# Shaping a minibinder against a Bacteroides acyltransferase

The target is an acyltransferase from Bacteroides oleiciplenus, or possibly one domain of it. The site is mostly helical and rich in aromatic and aliphatic side chains.

Target sequence: MIAEKKERAKPTRGFKRVWQLSLRCIINNVPLTMAQKTCLYRLIGVNMGEGVLMGKIIIDGIHPEDIFIGSGTTITQGTVLLTHFYDTSNLKEHAYYRGKIHIGKNCYIGMNTIFTKSVTIGDGVVIGAGSVVNKDIPPYQVWAGVPVRFICNRYKDESEIPTNANEFKAI

Starting binder, 63 residues: MKFLEEFIKKLIKFVKEFSKVDKEENKGNEEAKKRNESIAKAMVAFMLGFAIAAYEIEKEDKQ

The site runs from target F15, V18 and W19, past S22 and I26, through a loop carrying V30, to a helical stretch with Q36, C39, L40 and L43. All structures and binding effects here are computed rather than measured, and may be mistaken. Each step mutates the baseline, the best design so far.

## Step 1: F50L

The predicted effect of F50L, in binder helix 2, is neutral, and the baseline stays. Neither version docks reliably, so contacts cannot be compared.

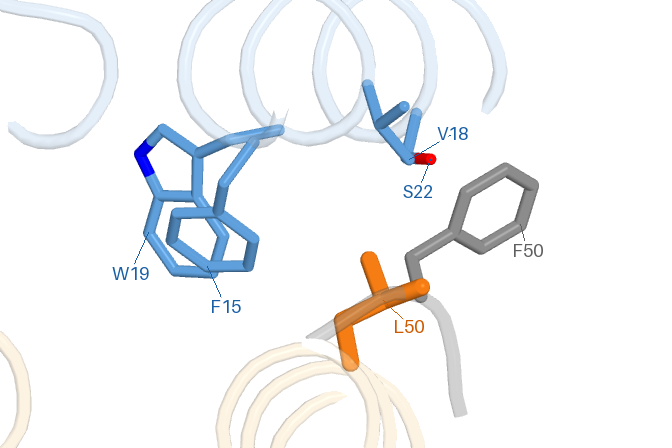
F50L near target F15, V18, W19 and S22, with the old side chain gray, the new orange and target residues blue. Dashes in these pictures mark polar contacts in a single prediction; the text counts only contacts that most of the models share.

## Step 2: E17Q/F18A/V21Y/F50Q

E17Q/F18A/V21Y/F50Q has a negative predicted effect and is dropped. It removes a charge and two phenyl rings while enlarging position 21, but no dependable complex shows which change matters.

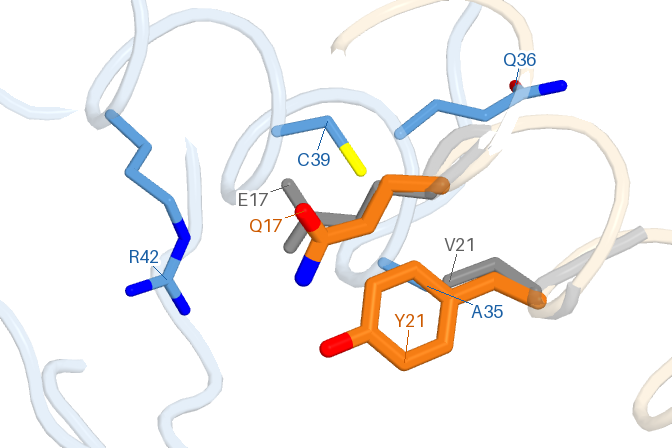
V21Y and E17Q beside target A35, Q36, C39 and R42.

## Step 3: F3H/L11A

For F3H/L11A the prediction is negative, and the baseline holds. Both mutations take hydrophobic surface from helix 1, a possible cost, though the binder's placement remains uncertain.

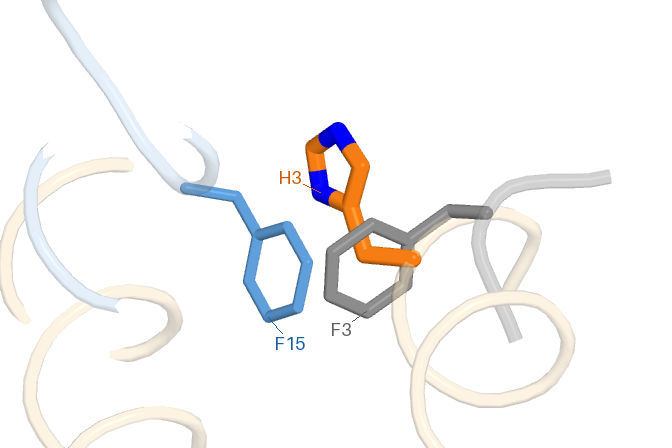
F3H beside target F15.

## Step 4: F18H

F18H is negative in prediction and is discarded. The ring becomes smaller and more polar, but there are no trustworthy contacts to explain the result.

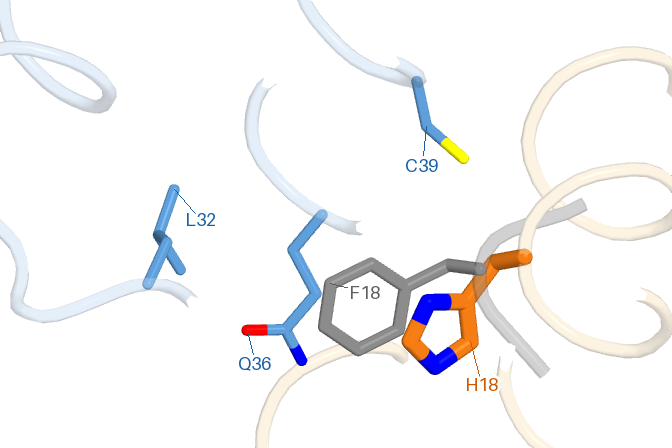
F18H with target L32, Q36 and C39.

## Step 5: I39L

I39L has a large positive predicted effect and becomes the baseline. The previously unsettled binder now adopts a defined position, with its L39, in helix 2, resting against V30 of the target loop.

Leucine matches isoleucine in size but branches farther from the backbone and generally suits helices better. The gain may therefore come from a better fit at the loop, a steadier helix, or both.

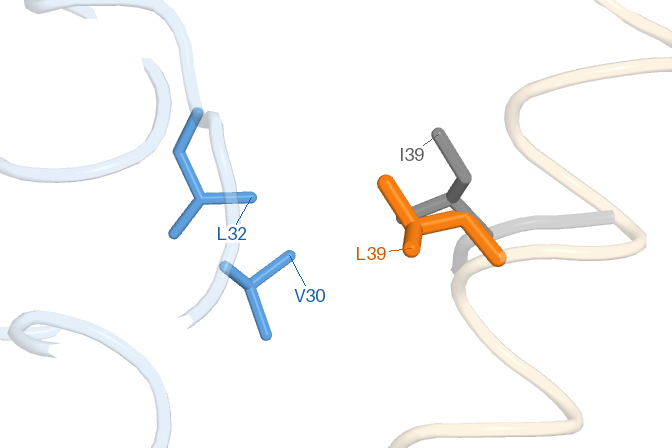
I39L beside target V30 and L32.

## Step 6: F7Y/L11V

The predicted effect of F7Y/L11V is neutral, so the pair is not adopted. Binder Y7 keeps the old ring's contacts with target F15, V18 and W19 and adds a hydrogen bond to S22. Position 11 only grazes target W19 either way. Binder F14 loses target L23 and binder M47 loses target S22, which may offset the new bond.

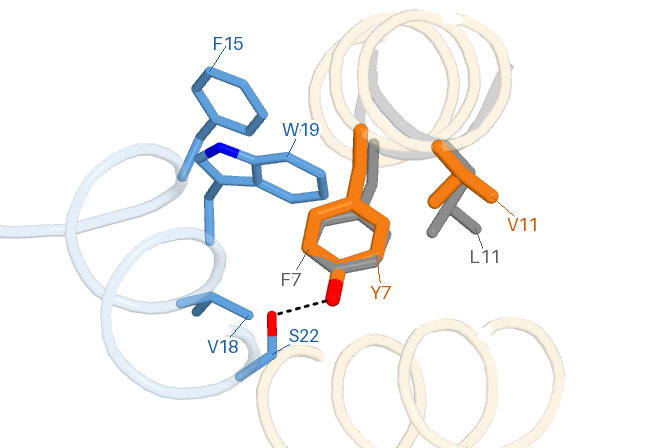
F7Y/L11V with target F15, V18, W19 and S22.

## Step 7: M47L

M47L gives a negative predicted effect and is dropped. Methionine, in helix 2, lies against target S22, L23 and I26; leucine trades S22 for W19. Binder E17 gains a salt bridge to target R42, but the start of helix 1 loses contacts with target F15 and V18. The flexible, unbranched methionine probably fits here more easily.

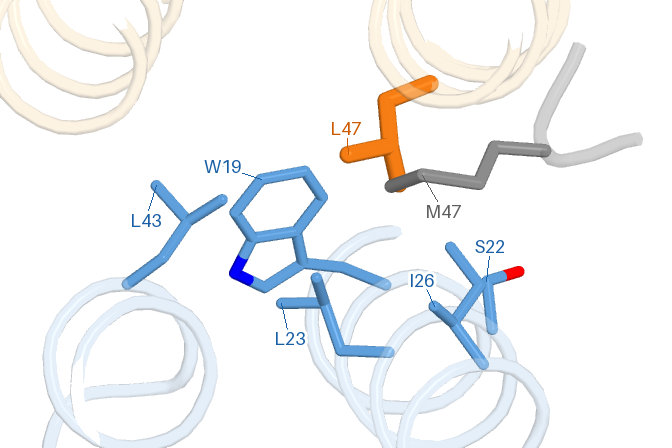
M47L among target W19, S22, L23, I26 and L43.

## Step 8: L11D/F46H/A54G/E58K

L11D/F46H/A54G/E58K is strongly negative in prediction and is rejected. In the baseline, binder F46 covers target S22, C25 and I26, binder A54 meets target V18, and the other two positions make only glancing contact. The variant no longer docks reliably. Added polarity and a helix-loosening glycine are plausible causes that cannot be separated.

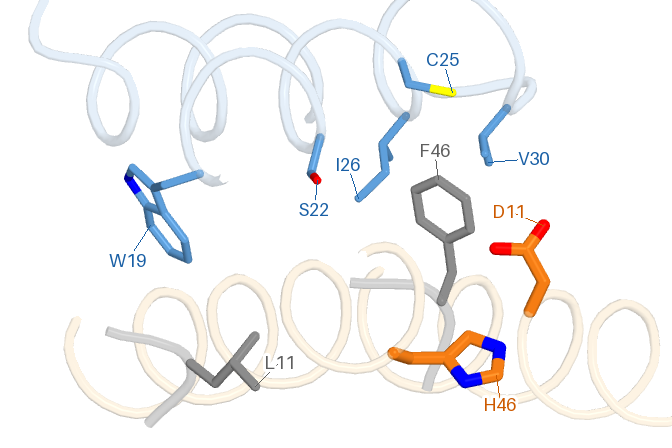
F46H and L11D with target W19, S22, C25, I26 and V30.

## Step 9: L11V

Alone, L11V has a large negative predicted effect, and the baseline stands. Both side chains merely brush target W19, yet the binder shifts, losing contacts at target F15 and V18 and gaining others at C39, R42 and L43. Since the same mutation is tolerated alongside F7Y in step 6, the tyrosine appears to compensate, perhaps by holding helix 1 in place.

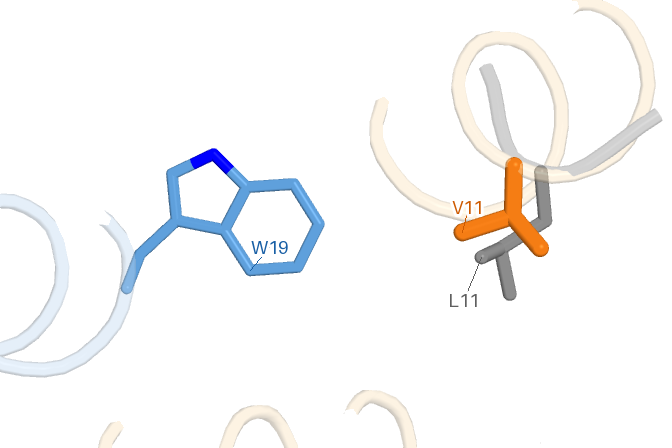
L11V near target W19, with the old binder laid onto the new pose.

## Step 10: K10L/L11F/F14Y/M47V

The prediction for K10L/L11F/F14Y/M47V is strongly negative, and the set is discarded. It disturbs three packing residues: binder K10 on target F15 and W19, binder F14 on target L23, L40 and L43, and binder M47 around target I26. No reliable complex remains. A hydroxyl among leucines could be costly, but no mutation is isolated.

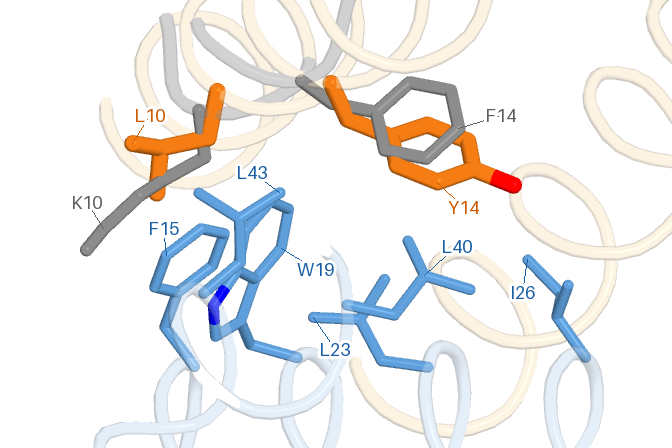
F14Y and K10L with target F15, W19, L23, I26, L40 and L43.

## Step 11: E17D

E17D carries a negative predicted effect and is not kept. Glutamate, in helix 1, leans on target L43, whereas aspartate only skims C39 and R42. Contacts with target F15 and V18 also fall away at the start of that helix. The charge is unchanged, so shorter reach or aspartate's weaker helix preference is the likelier cause.

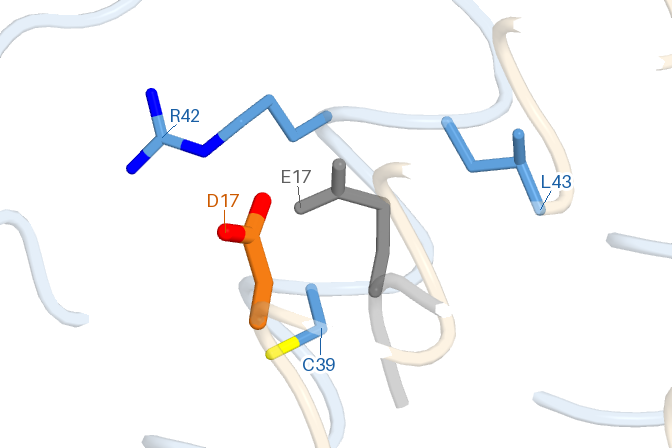
E17D near target C39, R42 and L43.

## Step 12: F18W/A51H

With F18W/A51H the predicted effect is large and negative, leaving the baseline unchanged. Beforehand, binder F18 nestles against target Q36 and L40, and binder A51 just reaches target V18; afterwards the docking is uncertain. Both replacements are bulkier, so either may crowd the interface.

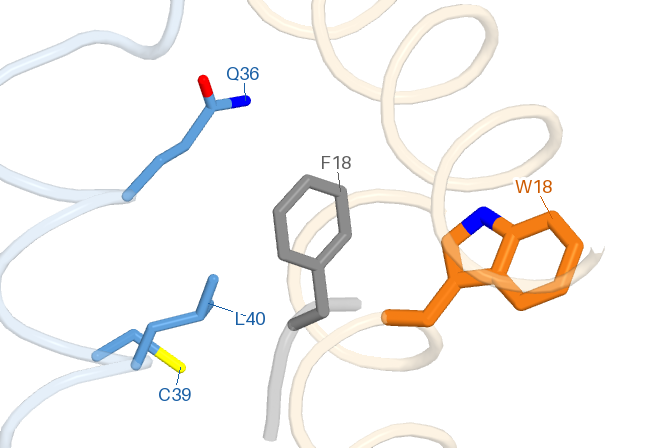
F18W near target Q36, C39 and L40, with the variant laid onto the earlier design's pose.

## Step 13: F7N/K10Y

F7N/K10Y has a strongly negative predicted effect and is dropped. Binder F7 and K10 both lie on target F15 and W19, with F7 also reaching V18, and the variant finds no settled position. Small, polar asparagine is probably a poor substitute for a ring here, though tyrosine at position 10 may share the blame.

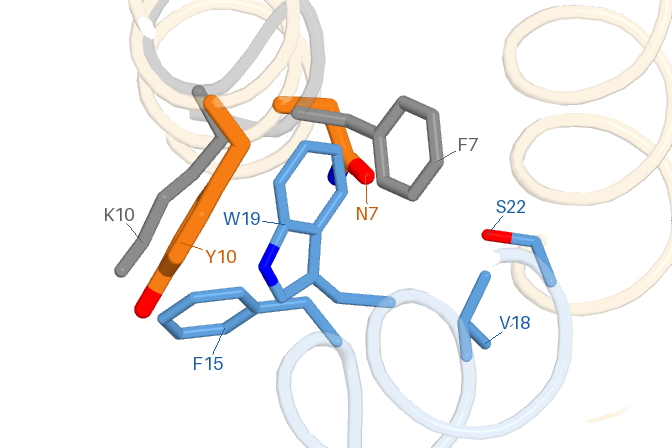
F7N/K10Y with target F15, V18, W19 and S22.

## Step 14: F3E/M43I

F3E/M43I is predicted to be negative and is set aside. Binder F3 contacts target F15 and V18, while E3 finds no lasting partner; binder position 43 keeps target I26. The binder shifts toward target C39 and R42, and its F7 loses target F15 and V18. A charge beside this nonpolar patch may be responsible, as may isoleucine's branching.

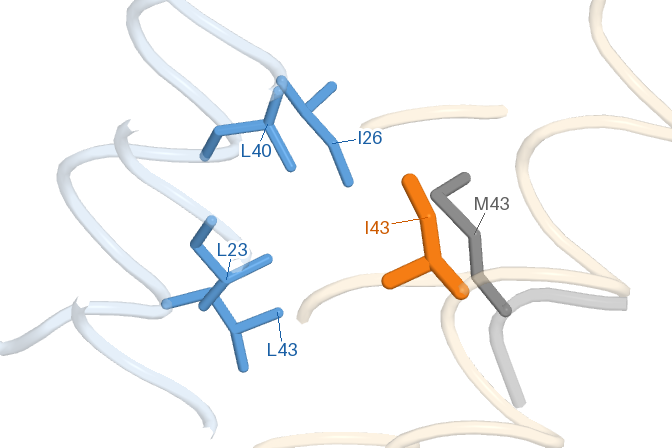
M43I with target L23, I26, L40 and L43, the old binder laid onto the new pose.

## Step 15: F7Y/K10L/L11V/F50V

The predicted effect of F7Y/K10L/L11V/F50V is positive, and all four mutations enter the baseline. Binder Y7 retains the ring contacts and again hydrogen bonds to target S22, while binder V11 stays marginal. Binder L10 takes over lysine's contacts with target F15 and W19. At position 50, valine only brushes target V18 and S22, where phenylalanine covered both and L21.

Comparison with step 6 points to K10L, F50V or their combination. One reading is that uncharged leucine suits the target's aromatic rings better than lysine does.

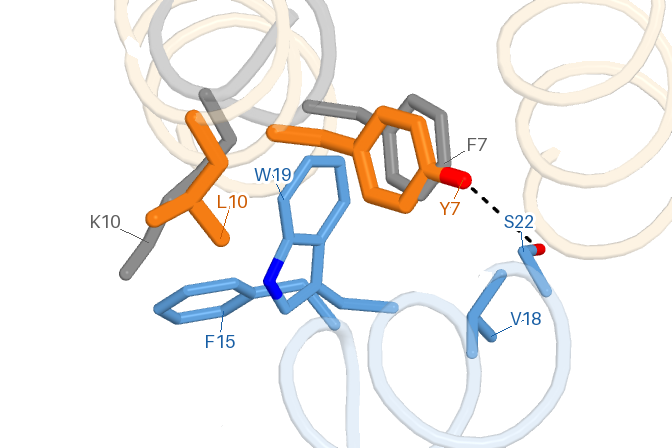
F7Y and K10L against target F15, V18, W19 and S22.

## Step 16: E6L/M47V

E6L/M47V has a large negative predicted effect and is rejected. Position 6 touches target F15 either way. Binder M47 spans target W19, L23 and I26, but valine reaches only W19, and the hydrogen bond from binder Y7 disappears. With step 7, this suggests that position 47 needs length, although E6L may contribute.

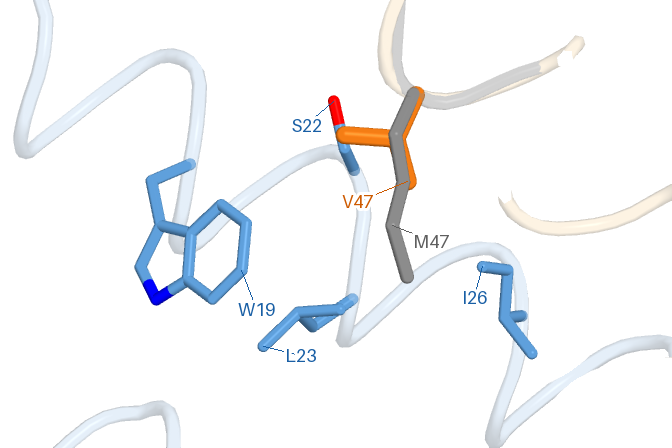
M47V with target W19, S22, L23 and I26.

## Step 17: F3G/M43L

For F3G/M43L the predicted effect is positive, and both mutations are carried forward. Glycine gives up nearly all of the ring's contact with target G14, F15 and V18, while binder L43 meets target I26 as methionine did. Target F15 now rests on binder L4 and A51 and loses binder E6 and L10; binder Y7 loses its hydrogen bond.

These contacts do not clearly explain the gain. Repacking around target F15 and a better fit of leucine are both possible.

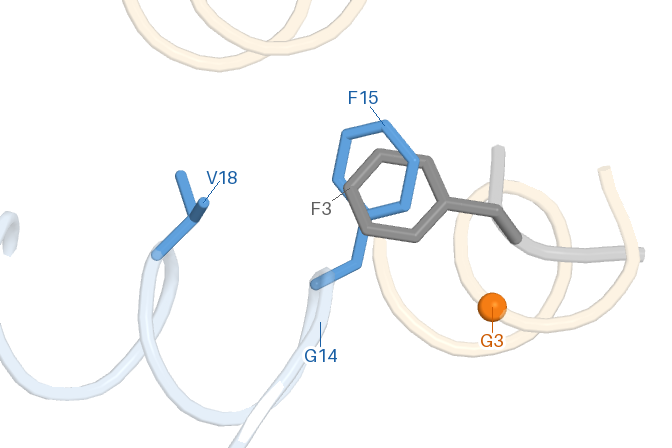
F3G near target G14, F15 and V18.

## Step 18: I8L

I8L is neutral in prediction, and the baseline is retained. Neither side chain at this helix 1 position holds a contact with the target, and a new contact between binder A54 and target F15 brings no evident benefit.

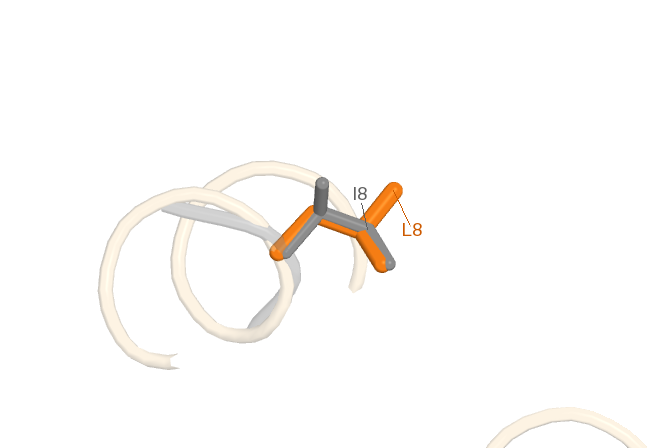
I8L, with no target residue close enough to be drawn.

## The resulting design

The best design is that of step 17, carrying F3G/F7Y/K10L/L11V/I39L/M43L/F50V. It is predicted to be far better than the start, and its interface is modelled with confidence.

Final sequence: MKGLEEYIKLVIKFVKEFSKVDKEENKGNEEAKKRNESLAKALVAFMLGVAIAAYEIEKEDKQ

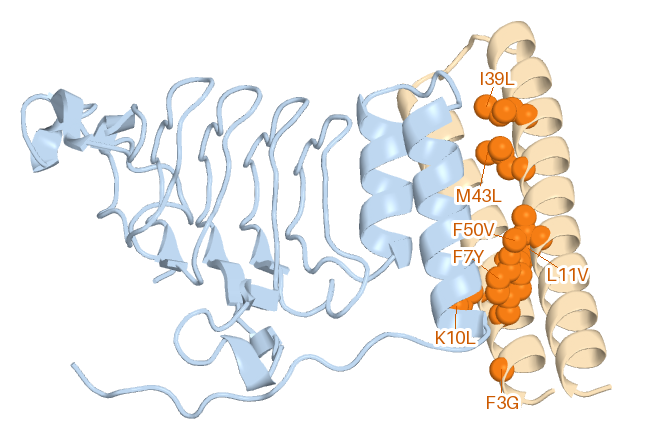
The final complex, with the target pale blue, the binder pale orange and side chains that differ from the start as orange spheres.

## What this target wants

The predictions favor a broad hydrophobic face built from two helices. Target F15, V18 and W19 take an aromatic ring at binder position 7, supported by binder L4, L10, V50 and A51; the tyrosine's hydrogen bond appears dispensable. Target I26 is covered by binder L43, F46 and a long, flexible M47. Leucine at binder position 39 gives the clearest single gain, though it is not among the final contacts and may act through the binder's shape.

Along target A35 to L43, the predictions favor keeping phenylalanine at binder positions 14 and 18, with binder K13 and V21 adding contact, and glutamate over aspartate at 17. Polar partners complete the interface: binder E25 and N36 hydrogen bond to target T33 and Q36, respectively.

The predictions disfavor shorter, branched residues at binder position 47 and L11V without F7Y. Polar replacements at 7 and 46 and extra bulk at 18 and 51 also look risky, though only combinations test them. Finally, every variant that gains a salt bridge to target R42 while pulling binder position 7 off target V18 fares worse, which suggests that the hydrophobic patch should come first.